Mutating a minibinder against AP-4-A phosphorylase

The target is bacterial AP-4-A phosphorylase: MNQRPLWAPWRIEYIRGSREEECFICRVLESPPEKSREDLVLFRGEHAMIMLNRFPYNSGHLLVAPRRHVAGYEELDAAEHAEISSLSARAIRILRDVMYPDGFNVGFNLGAAGGAGLESHIHQHIVPRWTGDTNFMPVLGDTRVVPEALESTYDVLKPRFG

The starting binder is: GLSPAERYAQKKKRYKEITQKLKDQLEALLNQMEAEVDKAIAENSKTLSEEELEALVEKIIDPYAKLMVAPIYDWKDALIALANQ

Co-folded model of the target and the binder:
């Protein structure tokens, strides 16, 4: 047996379905601010926003996305690019101060062939990384307690975002 | 006193210790849960329908999921405390 059972009815990937017809980024942007914790929204800027990824690769995996529903990196305007960049720098600083990662992967997945789960609304991934095995999200990847881990991570990060 | 760099390194070490503790606790619970699920499947897969087997597995998983919650909250509390130092 080389890993956990493949059949795992508690797997988090099935909770909300990454296959919803509507854009989850637009949905959380339309939600009232008092639902930010439930929606995992850490910051709402003028042109962009930051949220915790509901389907994280690593603990503290953040998404930075424009408020406007656009798919292409080349469709972003100057104000959007500037704010996405500045919010990403701010997010990285906060992650360093709270979670002490050894490094990051920062980038966009464009189109399904590029690994995008949601193609219609562009978003930048910020994925903190730790050398060794201190990241616990892989242990939780198939468990129903991933929501509790996400809420806990949110509670640790949110005070630093304001 | 510690320099800013030494304080950061100390906090990074403490973060890794706090998180490794959570990882170890979760792995122990997951291993126990998976052993029980594997046993239940092996004992019942030829006599139970797929629906019945899923219900049996769910009955095993639920107590373990509840046991994992407290370590996760302990991890959160420890990280908040660390951030406030």
């Amino acid at each position: 047996m080389n890993q956990r059972p493949l059949w795992a009815p508690w797997r988090i990937e099935y909770i909300r379905g990454s296959r919803e017809e509507e854009c989850f980024i637009c949905r959380v942007l339309e939600s009232p601010p008092e639902k930010s914790r439930e929606d995992l929204v850490l910051f709402r800027g003028e042109h962009a926003m930051i949220m915790l990824n509901r389907f994280p690769y690593n603990s503290g995996h953040l998404l930075v996305a424009p408020r406007r529903h656009v798919a292409g990196y080349e469709e972003l305007d100057a104000a959007e690019h500037a704010e996405i960049s500045s919010l990403s720098a701010r997010a990285i600083r906060i992650l360093r101060d709270v979670m002490y990662p050894d490094g990051f992967n920062v980038g966009f997945n464009l189109g399904a062939a590029g690994g995008a789960g949601l193609e219609s609304h562009i978003h930048q991934h910020i994925v903190p990384r730790w050398t060794g095995d201190t990241n616990f999200m892989p242990v939780l990847g198939d468990t129903r307690v991933v929501p509790e881990a996400l809420e806990s991570t949110y509670d640790v990060l949110k005070p630093r975002f304001g | 006193g510690l320099s800013p760099a030494e304080r950061y390194a100390q906090k990074k070490k403490r973060y890794k210790e706090i998180t490794q503790k959570l990882k170890d606790q979760l792995e122990a619970l997951l291993n126990q849960m998976e052993a029980e699920v594997d046993k239940a499947i092996a004992e019942n897969s030829k006599t139970l329908s797929e629906e019945e087997l899923e219900a049996l597995v769910e009955k095993i998983i639920d107590p373990y999921a509840k046991l994992m919650v407290a370590p996760i909250y302990d991890w959160k509390d420890a990280l908040i405390a660390l951030a406030n130092q």

All structures and effects on binding here are a prediction model's presumably reasonable guesses, not measurements.

With the starting binder as the reference, what does K12E+K16G+E34I do? In its first helix, Lys12 and Lys16 form salt bridges with target Asp102 and touch Tyr100 and Thr134 respectively, while Glu34 has no steady partner. Predicted affinity decreases sharply, and the variant cannot be placed reliably on the target. An acid near Asp102 probably repels it, and glycine may weaken the helix.

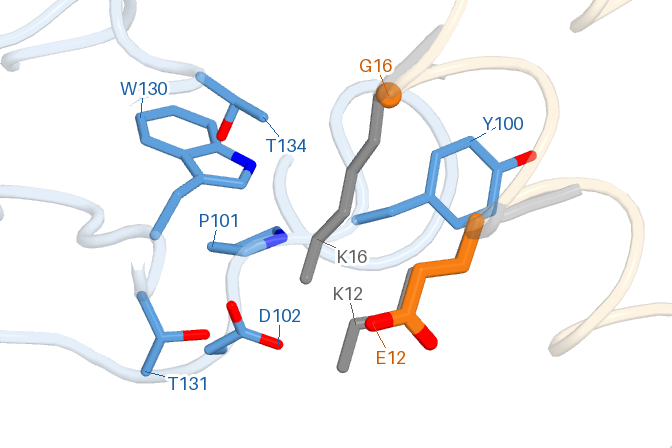
K12E and K16G overlaid on the reference pose near target Tyr100, Asp102 and Thr134, with old side chains gray, new ones orange and target residues blue. In every panel, a dashed line is a polar contact in that particular model; some don't hold up in repeat predictions, and the text doesn't count them.

How does T19V+L22I+L30P fare? Binder Thr19 rests on target Thr134 and Leu22 on Phe136, while Leu30 grazes Val139 and Thr143. The combination is predicted to be very harmful, leaving no dependable binding mode. Proline, which interrupts helical hydrogen bonding, is the likeliest cause, though it is not tested alone.

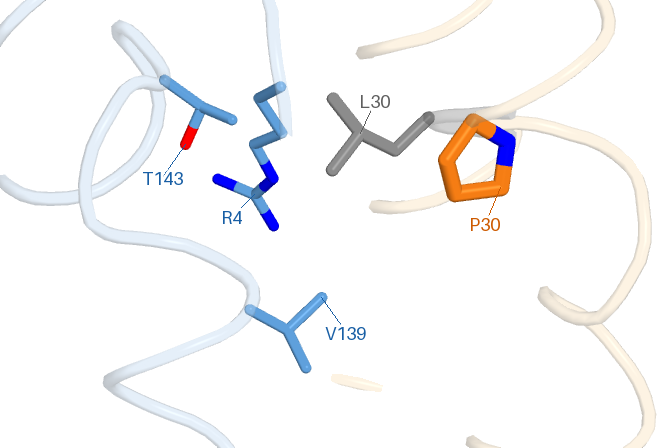
L30P overlaid on the reference pose near target Val139 and Thr143.

What follows from K11R+E54D, where binder Lys11 lies against target Tyr100 and Glu54 makes no lasting contact? Predicted affinity is about unchanged, so the reference stays. Arg11 adds a hydrogen bond to Tyr100, perhaps offset by contacts lost along the binder's second helix.

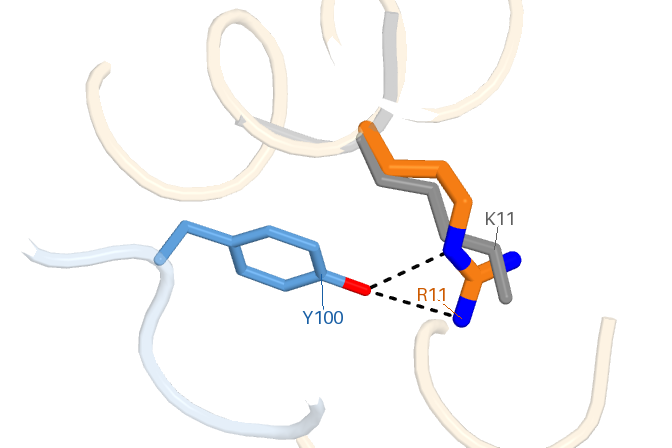
K11R beside target Tyr100.

What about K16R+L79V? Binder Lys16 pairs with target Asp102 and touches Thr134, and Leu79, in the second helix, meets target Val156. Predicted affinity increases, and this variant becomes the reference. Arg16 keeps the old contacts and adds hydrogen bonds to target Thr134 and the Thr131 backbone, while Val79 still reaches Val156. Arginine's ability to serve several partners may help, but the two mutations share the credit.

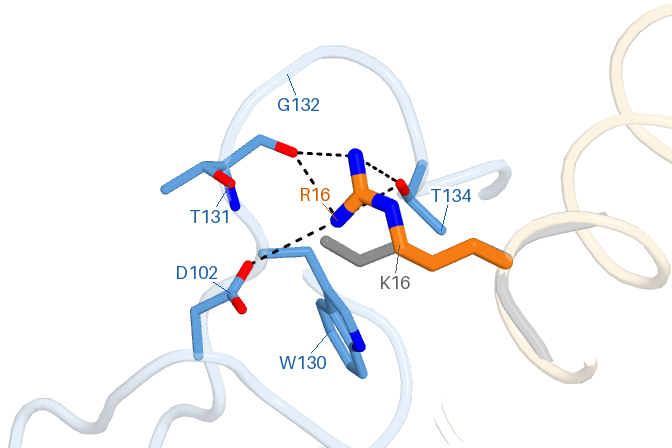
K16R among target Asp102, Thr131 and Thr134.

Does N31A+V69T matter? Binder Asn31 has no regular partner, and Val69 leans on target Glu148. Predicted affinity decreases greatly, and the binder's placement becomes uncertain. Threonine may put a hydroxyl where a nonpolar group fits better, but the contacts hardly explain so large an effect.

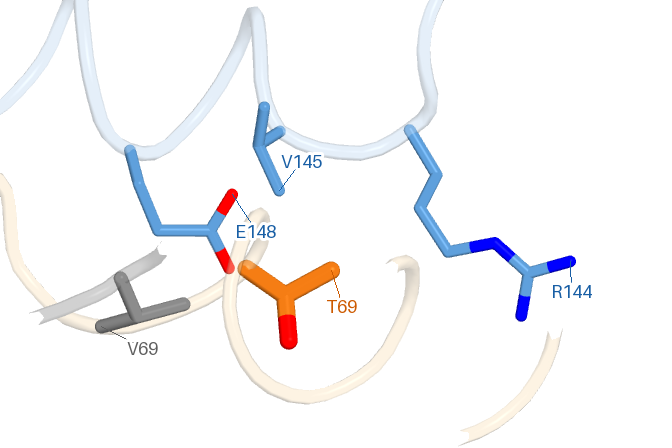
V69T overlaid on the reference pose near target Val145 and Glu148.

What happens with A5K+T19N+M68R? Binder Ala5 lacks a steady contact, Thr19 touches target Thr134, and Met68 covers target Val145. These mutations are predicted to be strongly harmful, and no convincing complex forms. One plausible reason is that Arg68 brings a charge to a hydrophobic patch.

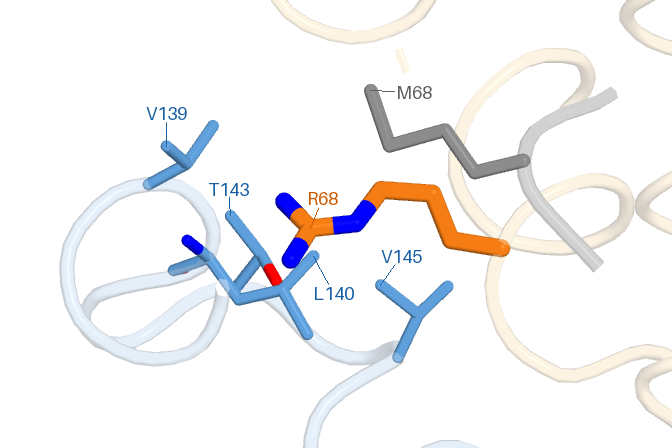
M68R overlaid on the reference pose near target Leu140 and Val145.

How does binding respond to K11V+I72D+W75N? Binder Lys11 touches target Tyr100, Ile72 meets target Val145 and Glu148, and Trp75 spans target Phe136, Ser152 and Val156. There is a large decrease in predicted affinity, with no trustworthy pose. Small polar groups at 72 and 75 probably give up hydrophobic packing, and Asp72 may also repel Glu148.

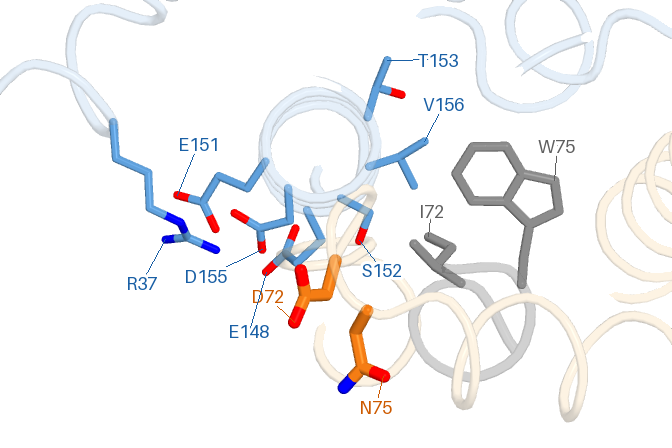
W75N and I72D overlaid on the reference pose near target Glu148, Ser152 and Val156.

What is the effect of Y73H+A83E, given that binder Tyr73 rests on target Glu148 and the Ala83 backbone hydrogen-bonds to target Arg160? The pair is predicted to be harmless but offers no gain, and is not kept. His73 adds a hydrogen bond to Glu148, and Glu83 trades Arg160 for target Val98. Binder Arg16 loses its bond to target Thr134, so gains and losses may cancel.

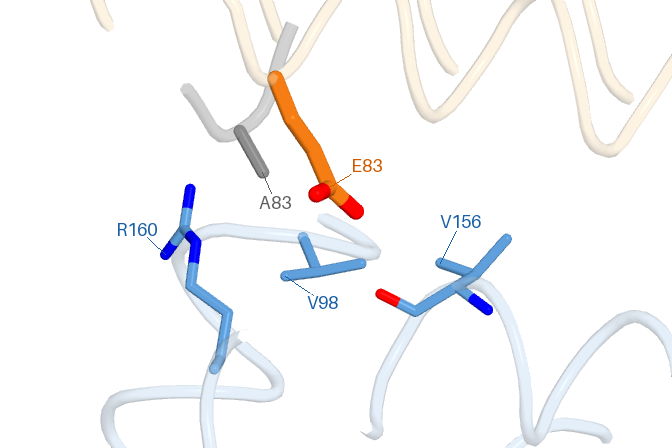
A83E near target Val98, Val156 and Arg160.

Where does Y15L+R16L+A83P lead? Binder Tyr15 nestles against target Met99, Tyr100 and Trp130, Arg16 engages target Asp102, Thr131 and Thr134, and Ala83 bonds through its backbone to target Arg160. Predicted affinity decreases steeply, and no clear docking emerges. Leucine supplies neither an aromatic face nor side-chain hydrogen bonds, which probably matters here, and proline may distort the helix end.

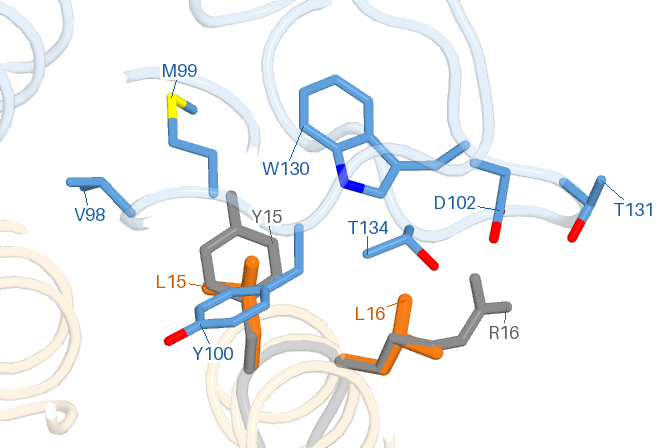
Y15L and R16L overlaid on the reference pose near target Tyr100, Asp102 and Trp130.

What comes of L26F+I72K+W75I? Binder Leu26 touches target Leu140, Ile72 lies on target Val145 and Glu148, and Trp75 contacts target Phe136, Ser152 and Val156. The set is predicted to be severely harmful, leaving the pose unresolved. Added bulk at 26, a charge at 72 and a smaller side chain at 75 could each spoil the largely nonpolar fit.

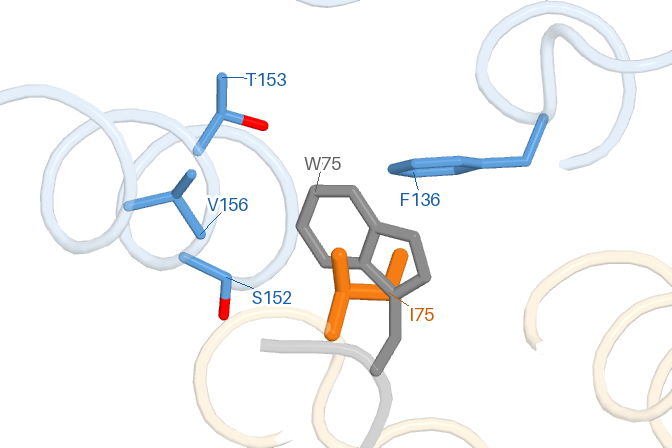
W75I overlaid on the reference pose near target Phe136, Ser152 and Val156.

And L22A+Y73G+W75F? Binder Leu22 and Trp75 share target Phe136, Trp75 also reaches Ser152 and Val156, and Tyr73 touches target Glu148. Predicted affinity decreases by a wide margin. Ala22 and Phe75 touch only Phe136, Gly73 has no stable partner, and binder Lys23 loses its salt bridge to target Asp133. The smaller side chains probably leave the interface underfilled.

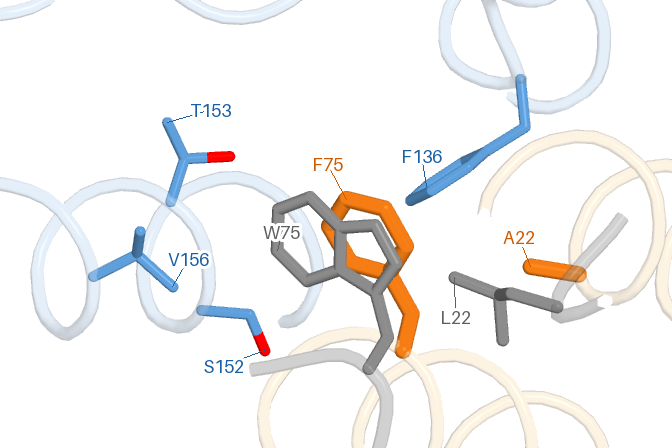
W75F and L22A near target Phe136, Ser152 and Val156.

How does K23Y+I72F compare? Binder Lys23 holds target Asp133 by a salt bridge and a backbone hydrogen bond and touches Val139, while Ile72 meets target Val145 and Glu148. This pair is predicted to be highly harmful. Phe72 additionally reaches target Leu140 and Ala149, but Tyr23 moves to Phe136, and binder Arg16 and Thr19 both leave target Thr134. The extra packing apparently cannot replace the grip on that loop, or the larger rings may push the binder away from it.

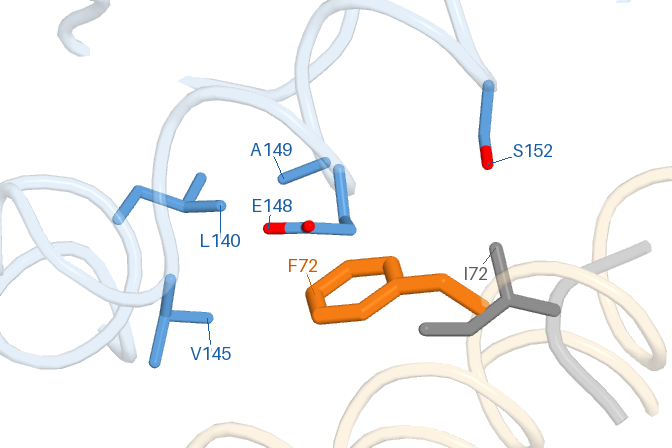
I72F among target Leu140, Val145, Glu148 and Ala149.

What does Y15F+R16K change? Binder Tyr15 contacts target Met99, Tyr100 and Trp130, and Arg16 bonds to target Asp102, Thr131 and Thr134. Predicted affinity holds roughly level, and the reference stands. Phe15 keeps the ring's partners, suggesting that the hydroxyl is dispensable, while Lys16 retains only Asp102. The binder shifts, and new packing on target Val139, Val145 and Val146 may compensate for the contacts it gives up.

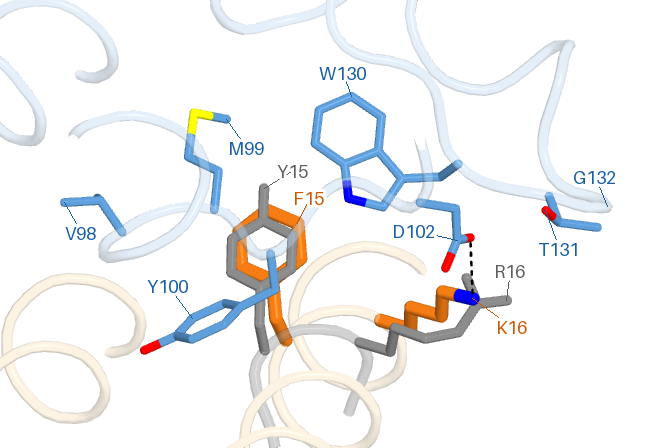
Y15F and R16K near target Met99, Tyr100, Asp102 and Trp130.

What might K12N+Y15F+L22M do? Binder Lys12 engages target Tyr100 and Asp102, Tyr15 sits against target Met99, Tyr100 and Trp130, and Leu22 touches target Phe136. The mutations are predicted to be harmless, with no benefit to carry forward. Asn12 hydrogen-bonds to Asp102 and the Tyr100 backbone, Phe15 keeps Met99 and Trp130, and Met22 keeps Phe136. Binder Arg16 also loses its salt bridge, so a neutral hydrogen bond may be enough for Asp102.

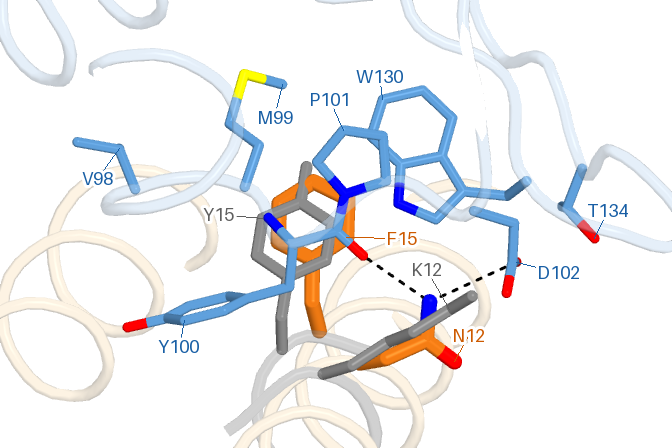
Y15F and K12N near target Met99, Tyr100, Asp102 and Trp130.

How does L30I+Y73R+K76R turn out? Binder Leu30 touches target Val139 and Tyr73 touches Glu148, while Lys76 rests on target Ser152 and pairs with Asp155, near the like charge of Arg37. The combination is predicted to be helpful and becomes the reference. Ile30 keeps Val139, Arg73 adds a salt bridge to Glu148, and Arg76 extends to target Val156 while retaining its neighbors. Better charge pairing and packing along this acidic target helix are the likely reasons.

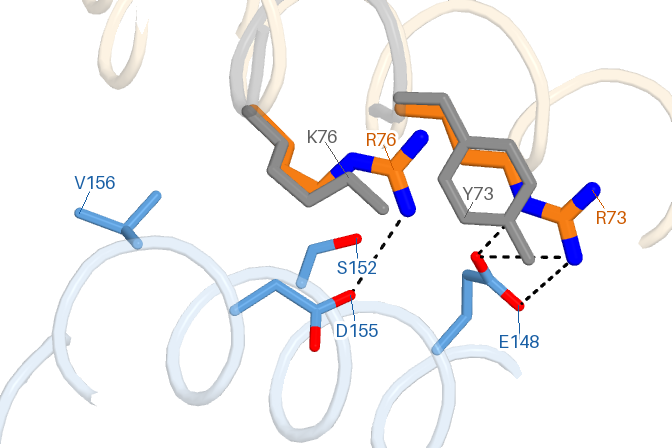
K76R and Y73R along target Glu148, Ser152, Asp155 and Val156.

What results from D62E+P71R+D74E? Binder Asp62 only brushes target Arg144, and Pro71 and Asp74 have no steady partners. Predicted affinity increases, and all three mutations are kept. The new residues gain no contacts, although binder Lys23 now touches target Phe136 and Ile72 reaches target Ala149. Direct contacts explain little here; replacing proline and aspartates with better helix formers may steady the second helix.

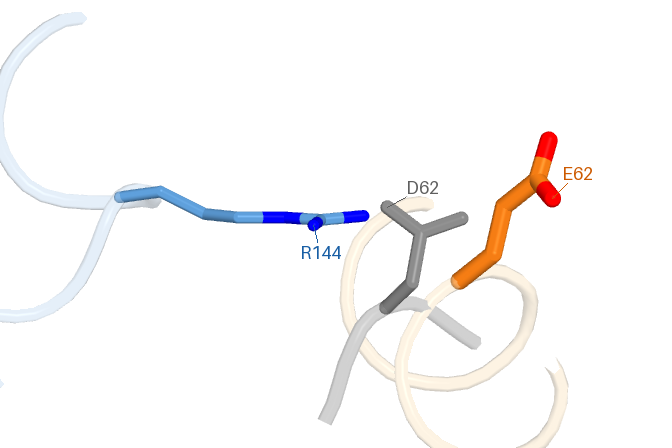
D62E beside target Arg144.

This last variant is the best overall, with predicted affinity far above that of the starting binder. It carries K16R+L30I+D62E+P71R+Y73R+D74E+K76R+L79V: GLSPAERYAQKKKRYREITQKLKDQLEALINQMEAEVDKAIAENSKTLSEEELEALVEKIIEPYAKLMVARIREWRDAVIALANQ

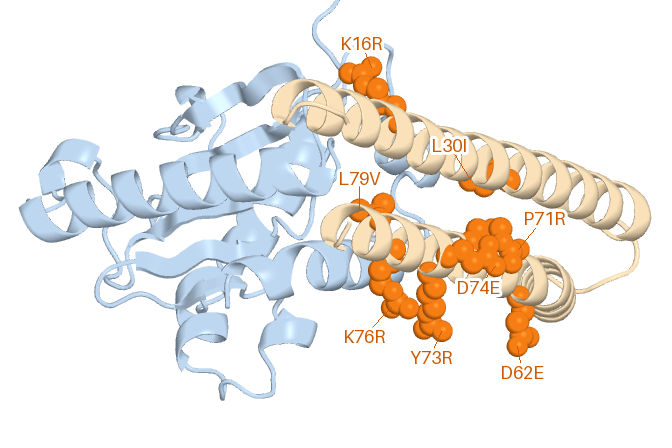
The final complex, with the target pale blue, the binder pale orange and mutated side chains as orange spheres.

The predictions favor a hydrophobic center, with binder Leu22, Leu26, Met68, Val69, Ile72 and Trp75 covering the surface around target Phe136, Leu140, Val145 and Val156. They also favor an aromatic ring at binder position 15, against target Met99 and Trp130. Around this center, they prefer hydrogen-bond donors at binder 12 and 16 for target Asp102, lysine at 23 for target Asp133, and arginines at 73 and 76 for target Glu148 and Asp155.

Because the mutations come in groups, each preference is an inference. The designs predicted to bind best avoid proline or glycine within the helices, an acid facing target Asp102, polar or charged replacements in the hydrophobic center, and anything smaller than tryptophan at binder position 75.